Mutating a minibinder against an Archaeoglobus protein

The target was a nucleotide modification associated domain-containing protein from Archaeoglobus sp.

Target sequence: MTPQDELVDFLKGLYAEALDIVELKNTDYATDDDPLSNFRLVESLGIVETEKAIFVRLSDKYARLANFLKRGDFAVKDERVEDTVKDLINYAGILLYAIKKRKKDEEDEGELFDYNVG

Starting binder: DLLDKLEKIFDKVLELVEEYDDDDEDEEFDDFIDDVVYWAFIFKQLKKRPGPKDEALKELLKIIKEILKKAFKDPELYEEFMKEVDQ

Folding the sequences together gives this model.
């Protein structure tokens, strides 16, 4: 097994575990109709856009990981670092999903861009 | 009313978080911290927005209460916390 094969095998396992977290938690409010419902809720309330709400969650996980690396506590530990990484991966994927979903929804409405009116 | 209540909740939660400086290595506490930080940020953004806020404040209160119930684990501790907020 080459070092490249070893890395790919590791990533396959990691991504499977991260996906299991999403499936088990039924992310956020557990609405079967809308997997983004918790993030969409804050947008529907006029607070922040869905994508920005997701990015805030992602940024919090990123900051925690950066703190682990900065302090040197990364050695050996463990579930907390792994869980942080899995959450970060999931929020990054969820963010991309939300971006594509909005673009598709805008295409279905027949509007592409409306900033030239002002 | 709702705005003042949420401000009290976040203020008291942040006090608890600052007092909890023990290295218990509890992943559930880390998740609680992440939730508090996130929803405090959302609350801050809501305060900045113009217009009526009652519906959003009600939903935020519902969400933070659920988070607190999970974090306290003991319903009596949760009820004590909420009694202080309601005073």
């Amino acid at each position: 097994m080459t070092p490249q094969d070893e890395l790919v095998d590791f990533l396959k396992g990691l991504y499977a575990e991260a996906l299991d977290i999403v499936e088990l938690k039924n992310t956020d409010y557990a609405t079967d109709d809308d997997p983004l419902s918790n993030f969409r809720l804050v947008e529907s309330l006029g607070i922040v856009e869905t994508e920005k709400a997701i990015f805030v969650r992602l940024s919090d996980k990123y900051a925690r990981l950066a703190n682990f690396l900065k302090r040197g506590d990364f050695a050996v530990k463990d579930e907390r670092v792994e869980d942080t990484v899995k959450d970060l991966i999931n929020y990054a994927g969820i963010l991309l999903y939300a971006i594509k979903k909005r673009k598709k929804d805008e295409e279905d409405e027949g509007e592409l861009f409306d900033y030239n009116v002002g | 009313d709702l705005l003042d209540k949420l401000e009290k909740i976040f203020d008291k939660v942040l006090e608890l978080v600052e007092e909890y400086d023990d290295d218990d290595e509890d992943e559930e506490f880390d998740d609680f911290i992440d939730d508090v930080v996130y929803w405090a940020f959302i609350f801050k953004q809501l305060k900045k927005r113009p217009g009526p806020k009652d519906e959003a404040l009600k939903e935020l209160l519902k969400i933070i209460k659920e988070i607190l119930k999970k974090a306290f684990k003991d319903p009596e501790l949760y009820e004590e916390f909420m009694k202080e907020v309601d005073q």

Every structure and binding outcome here was predicted by computation, and none was measured.

With I42Y/R49F, the binder's predicted affinity fell sharply. Binder I42 had rested against target V42 and I47, while binder R49 had hydrogen-bonded to the target backbone at G46 and I47. The mutant could not be docked reliably. Tyrosine may have been too bulky, and phenylalanine lacks side-chain hydrogen-bond donors, but their effects could not be separated. The starting sequence remained the working design.

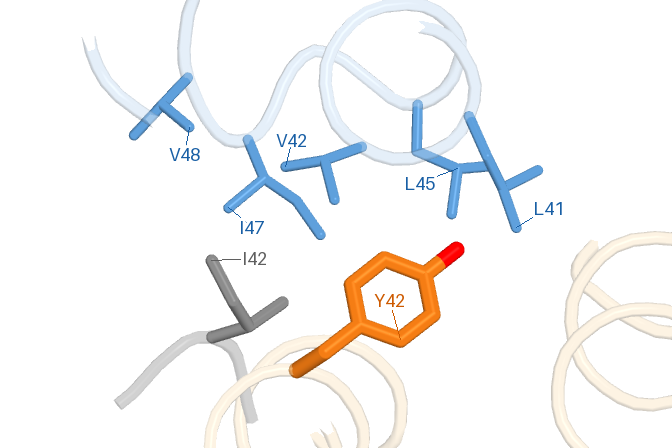
I42Y near target V42, L45 and I47, with the old side chain gray, the new one orange and target residues blue. In every panel, a dashed line is a polar contact in that particular model; the description keeps to bonds found in a majority of the models.

The sequence containing E25H was predicted to bind about as tightly as before. Glutamate and histidine at this loop position both only grazed target R80, so the lost negative charge had probably contributed little. I would not read more into it, and the mutation was dropped.

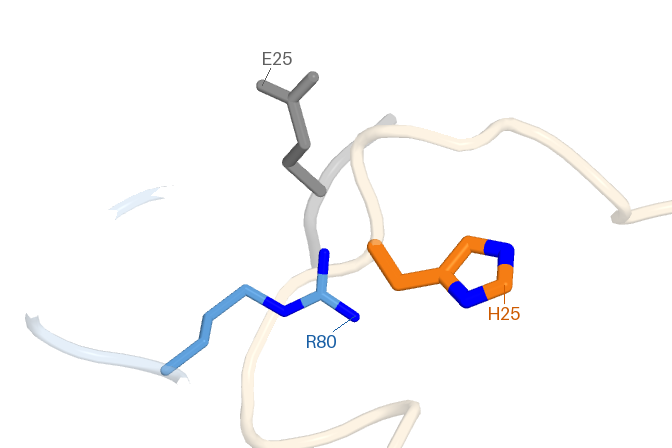
E25H beside target R80.

Honestly, the A56E mutant looked like a wash in the predictions. Glutamate kept alanine's contact between the binder's third helix and target L45, although binder E55 lost its own contact there. A charge offers little to a leucine, and alanine stayed.

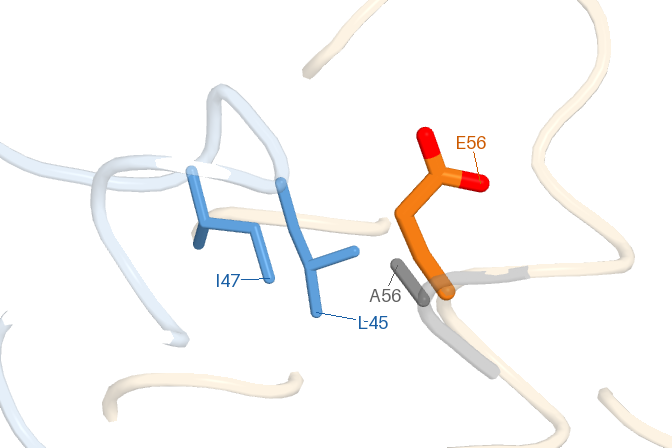
A56E near target L45 and I47.

The E55Q/E59D mutant was classed as affinity-reducing in the model. Both binder glutamates had leaned on target L45, and without them no dependable complex emerged. The shorter aspartate may have offered less hydrocarbon to that leucine, though the glutamine could also have mattered.

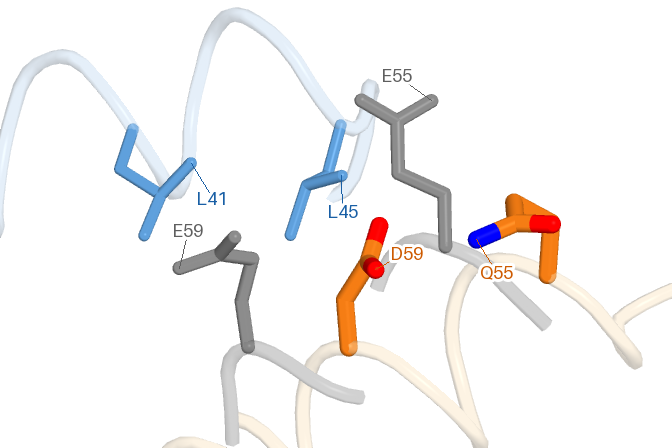
E55Q and E59D near target L41 and L45.

With D35N/E66Y, predicted affinity stayed where it was. The salt bridge from binder position 35 to target R57 became a hydrogen bond, suggesting that a neutral polar partner could suffice. Position 66 had no consistent target contact as either residue. Neither mutation was kept.

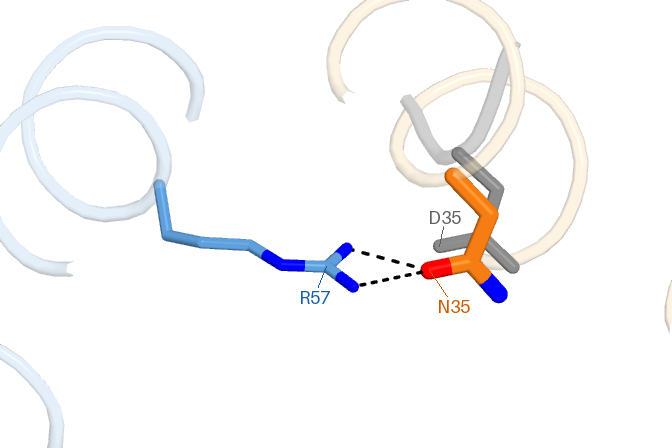
D35N beside target R57.

The sequence containing D30W/R49H was predicted to bind much more loosely, and its placement was uncertain. Binder D30 had formed a salt bridge with target R80 and a backbone hydrogen bond with target R64. Tryptophan removed an acid from between these arginines, while histidine shortened the side chain reaching toward target G46 and I47. Either could have hurt.

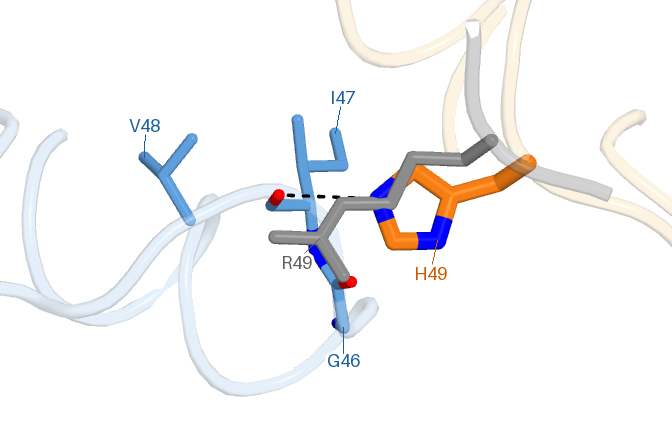
R49H near target G46, I47 and V48.

The E25Y/L60I mutant looked like a computed improvement and became the working design. Where glutamate had only brushed target R80, Y25 lay against target E79 and R80 and hydrogen-bonded to D83. Tyrosine suits such a surface, offering a flat ring and a polar tip. Binder position 60 went from no consistent contact to a faint one with target I47. Tyrosine seemed the likelier contributor, but it was not tested alone.

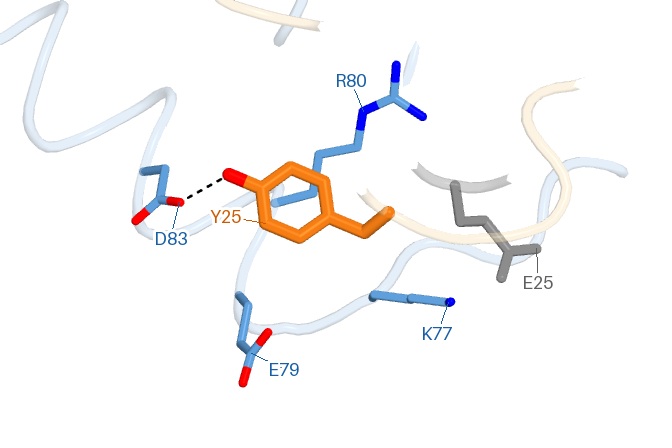
E25Y among target K77, E79, R80 and D83.

E27S came out as affinity-neutral in the prediction. Binder E27, in the second helix, had sat close to the like-charged target D83. Serine removed that pairing but hardly reached the aspartate, perhaps trading away contact along with repulsion. The working design was unchanged.

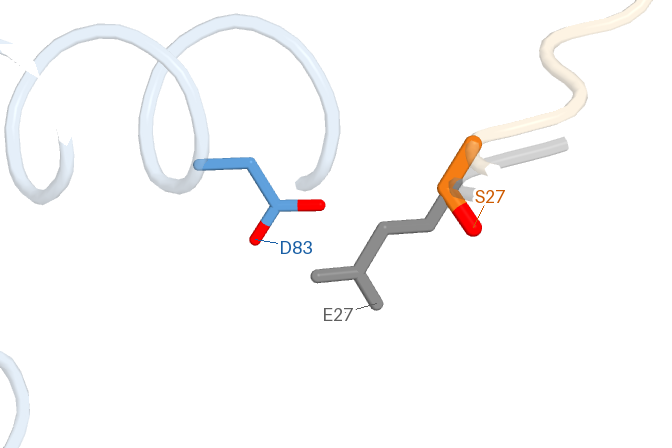
E27S beside target D83.

With E27S/Y38F/F41Y, predicted affinity rose, and all three were carried forward. S27 again eased away from target D83. Binder F38 kept the tyrosine's contacts with target F39, A53, V56 and R57, and binder Y41 stayed against V56. Elsewhere, binder W39 gained contact with target N38, and binder D30 lost some with R64. Since E27S alone had been neutral, the aromatic swaps probably mattered. Removing a hydroxyl may have suited the largely nonpolar patch around binder position 38, but the contacts did not settle this.

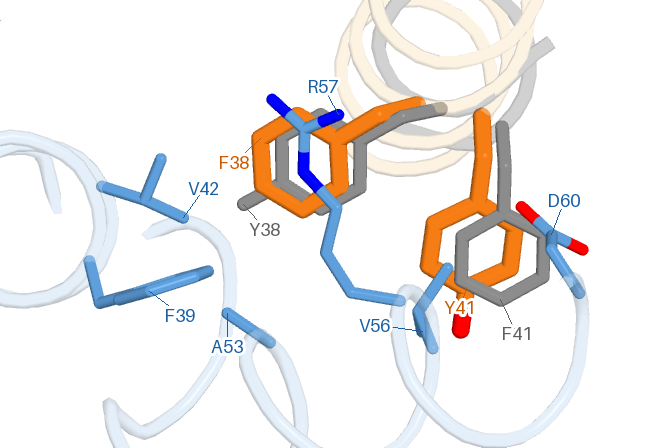
Y38F and F41Y near target F39, A53, V56 and R57.

The sequence containing D23E/D34Q/E59W was predicted to bind far more loosely. Binder D34 had formed salt bridges with target K61 and R64, whereas glutamine only skimmed target R57, D60 and R64. Binder D30 also lost its bridge to R80, and position 23 lost a slight contact with target K77. W59 moved from target L45 to N38, L41 and V42, but these new contacts did not rescue the mutant. Losing the salt bridges was the most plausible cause.

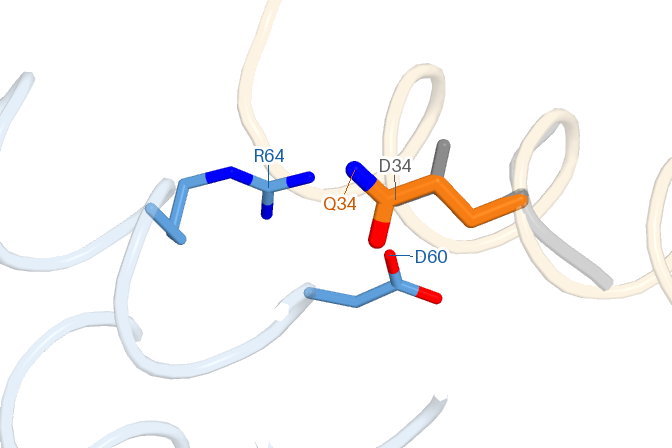
D34Q near target D60 and R64, with the old binder overlaid on the new pose.

Q45L looked like a wash in the model and was not retained. Leucine met target V48 just as glutamine had, while binder D34 came near the like-charged target D60. A greasier side chain at this position brought no evident benefit.

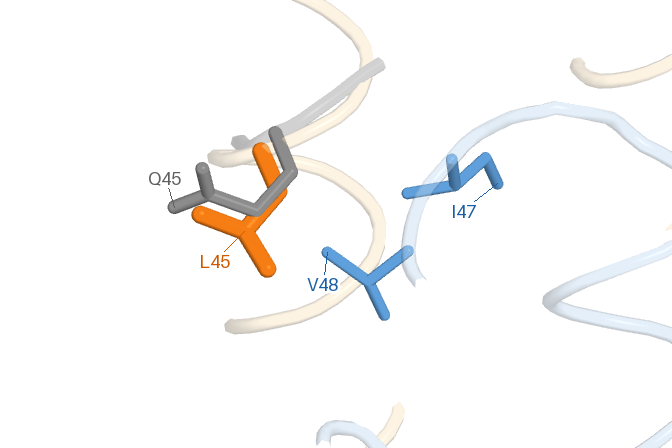
Q45L near target I47 and V48.

D22P was classed as affinity-enhancing by prediction and joined the working design. Oddly, this binder loop position gave up a backbone hydrogen bond to target R80 and made no lasting contact afterward. Its neighbors rearranged: Y25 traded its contacts with target E79 and D83 for a backbone hydrogen bond to K77, and S27 bonded to the backbone of E79. Binder D34 moved away from target D87, although binder D26 approached target E79, another acid. Proline restricts the backbone, so it may have favored a better-fitting loop shape.

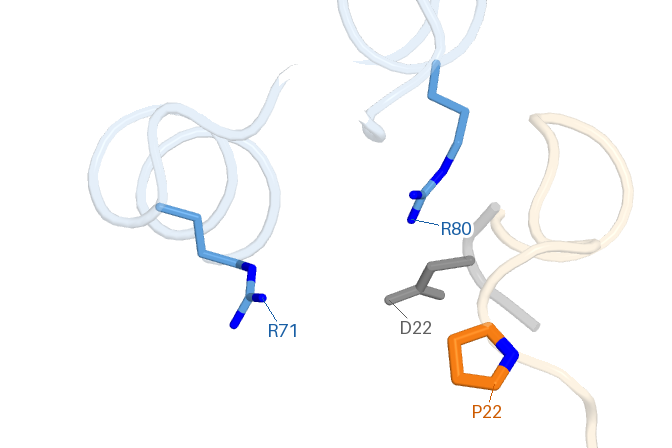
D22P near target R71 and R80.

With D23A/S27R, predicted affinity fell. Binder S27 had hydrogen-bonded to target D83 and the E79 backbone. Arginine instead formed salt bridges with target D83 and D87, but also approached the positive target K25. Binder Y25 lost its bond to K77 and binder D31 its bridge to K61, while position 23 remained marginal. The new salt bridges apparently did not make up for the disruption.

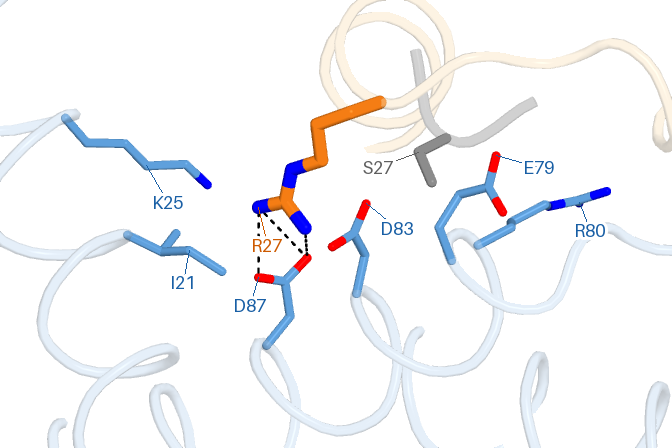
S27R among target K25, E79, D83 and D87.

The sequence containing D26E/I42W/K70N was predicted to bind much more loosely. Binder W42 extended beyond isoleucine's partners, target V42 and I47, to V48, A53 and V56. However, the binder shifted, and its Y25 and S27 lost their hydrogen bonds to target K77, E79 and D83. Position 26 left target E79 and grazed R80, while position 70 stayed out of contact. As with the earlier tyrosine, a large ring at position 42 may have fitted poorly.

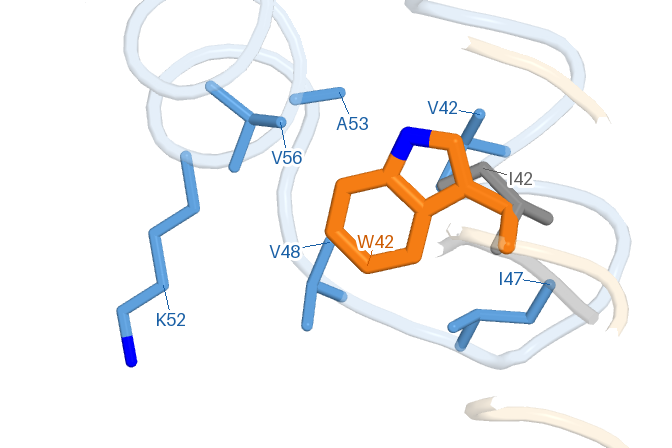
I42W among target V42, I47, V48, A53 and V56.

Honestly, Y25H/L46W looked like a step backward in the predictions. Histidine again made only glancing contact with target R80, and the bonds from binder positions 25 and 27 to K77 and E79 disappeared. Binder W46 found no partner beyond target I47, which leucine had already reached. New bonds from binder D23 to target R71 and binder R49 to the I47 backbone did not compensate. The weakened loop contacts were a plausible cause, though tryptophan could have contributed.

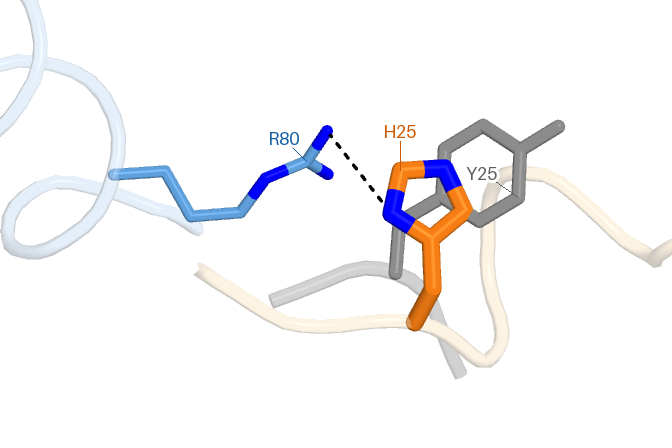
Y25H beside target R80.

D35N/R49Q was computed to be affinity-reducing. N35 again replaced the salt bridge to target R57 with a hydrogen bond. Binder R49 by now only brushed target L45, G46 and I47, and glutamine actually made backbone hydrogen bonds to the latter two. Farther away, binder Y25 and S27 lost their bonds to K77 and E79. The earlier tolerance of D35N cast some suspicion on R49Q, but the local contacts did not explain the decline.

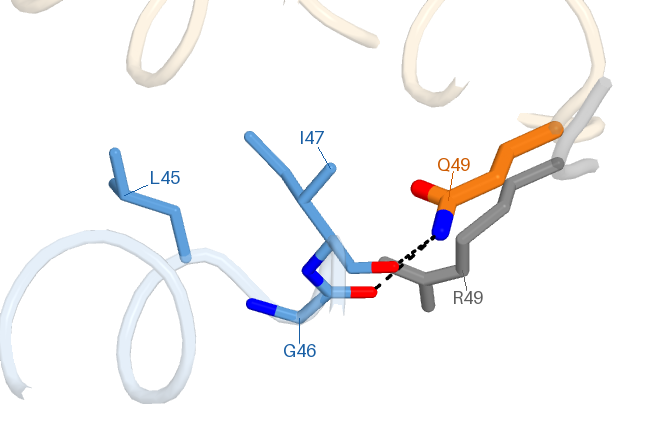
R49Q near target L45, G46 and I47.

The best design overall carried D22P/E25Y/E27S/Y38F/F41Y/L60I. It had a confidently modelled interface and was predicted to bind far better than the start.

Final binder: DLLDKLEKIFDKVLELVEEYDPDDYDSEFDDFIDDVVFWAYIFKQLKKRPGPKDEALKEILKIIKEILKKAFKDPELYEEFMKEVDQ

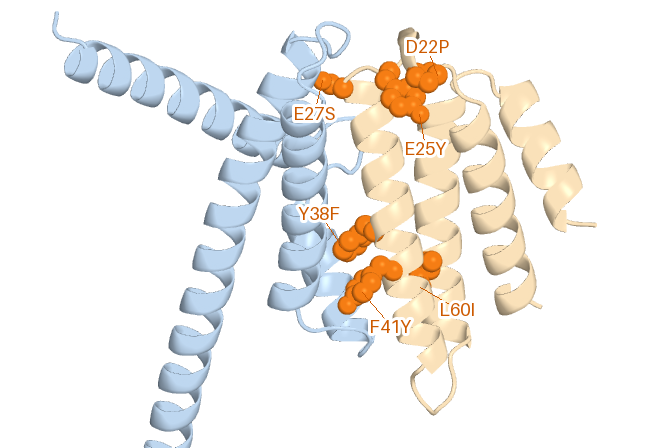
The final complex, with the target pale blue, the binder pale orange and side chains differing from the start as orange spheres.

For this target, the predictions favor a binder helix with an acidic stretch followed by a hydrophobic one. Binder D30, D31, D34 and D35 met target R57, K61, R64 and R80, and only position 35 was shown to tolerate a neutral replacement. Binder F38, W39, Y41, I42 and L46 covered target F39, V42, I47, A53 and V56, with aromatics at the first three positions and aliphatic side chains at the last two. Binder A56 and E59 added contact with target L45. Around the preceding loop, the predictions favor proline at 22, tyrosine at 25 against target R80, and a small polar residue at 27 near target D83.

They argue against larger rings at binder positions 42 and 46, removing the acids at 30 and 34, arginine at 27, and replacing R49 or E59, although each was tested only alongside other mutations. Extra contacts at one position repeatedly failed to help when bonds elsewhere were lost.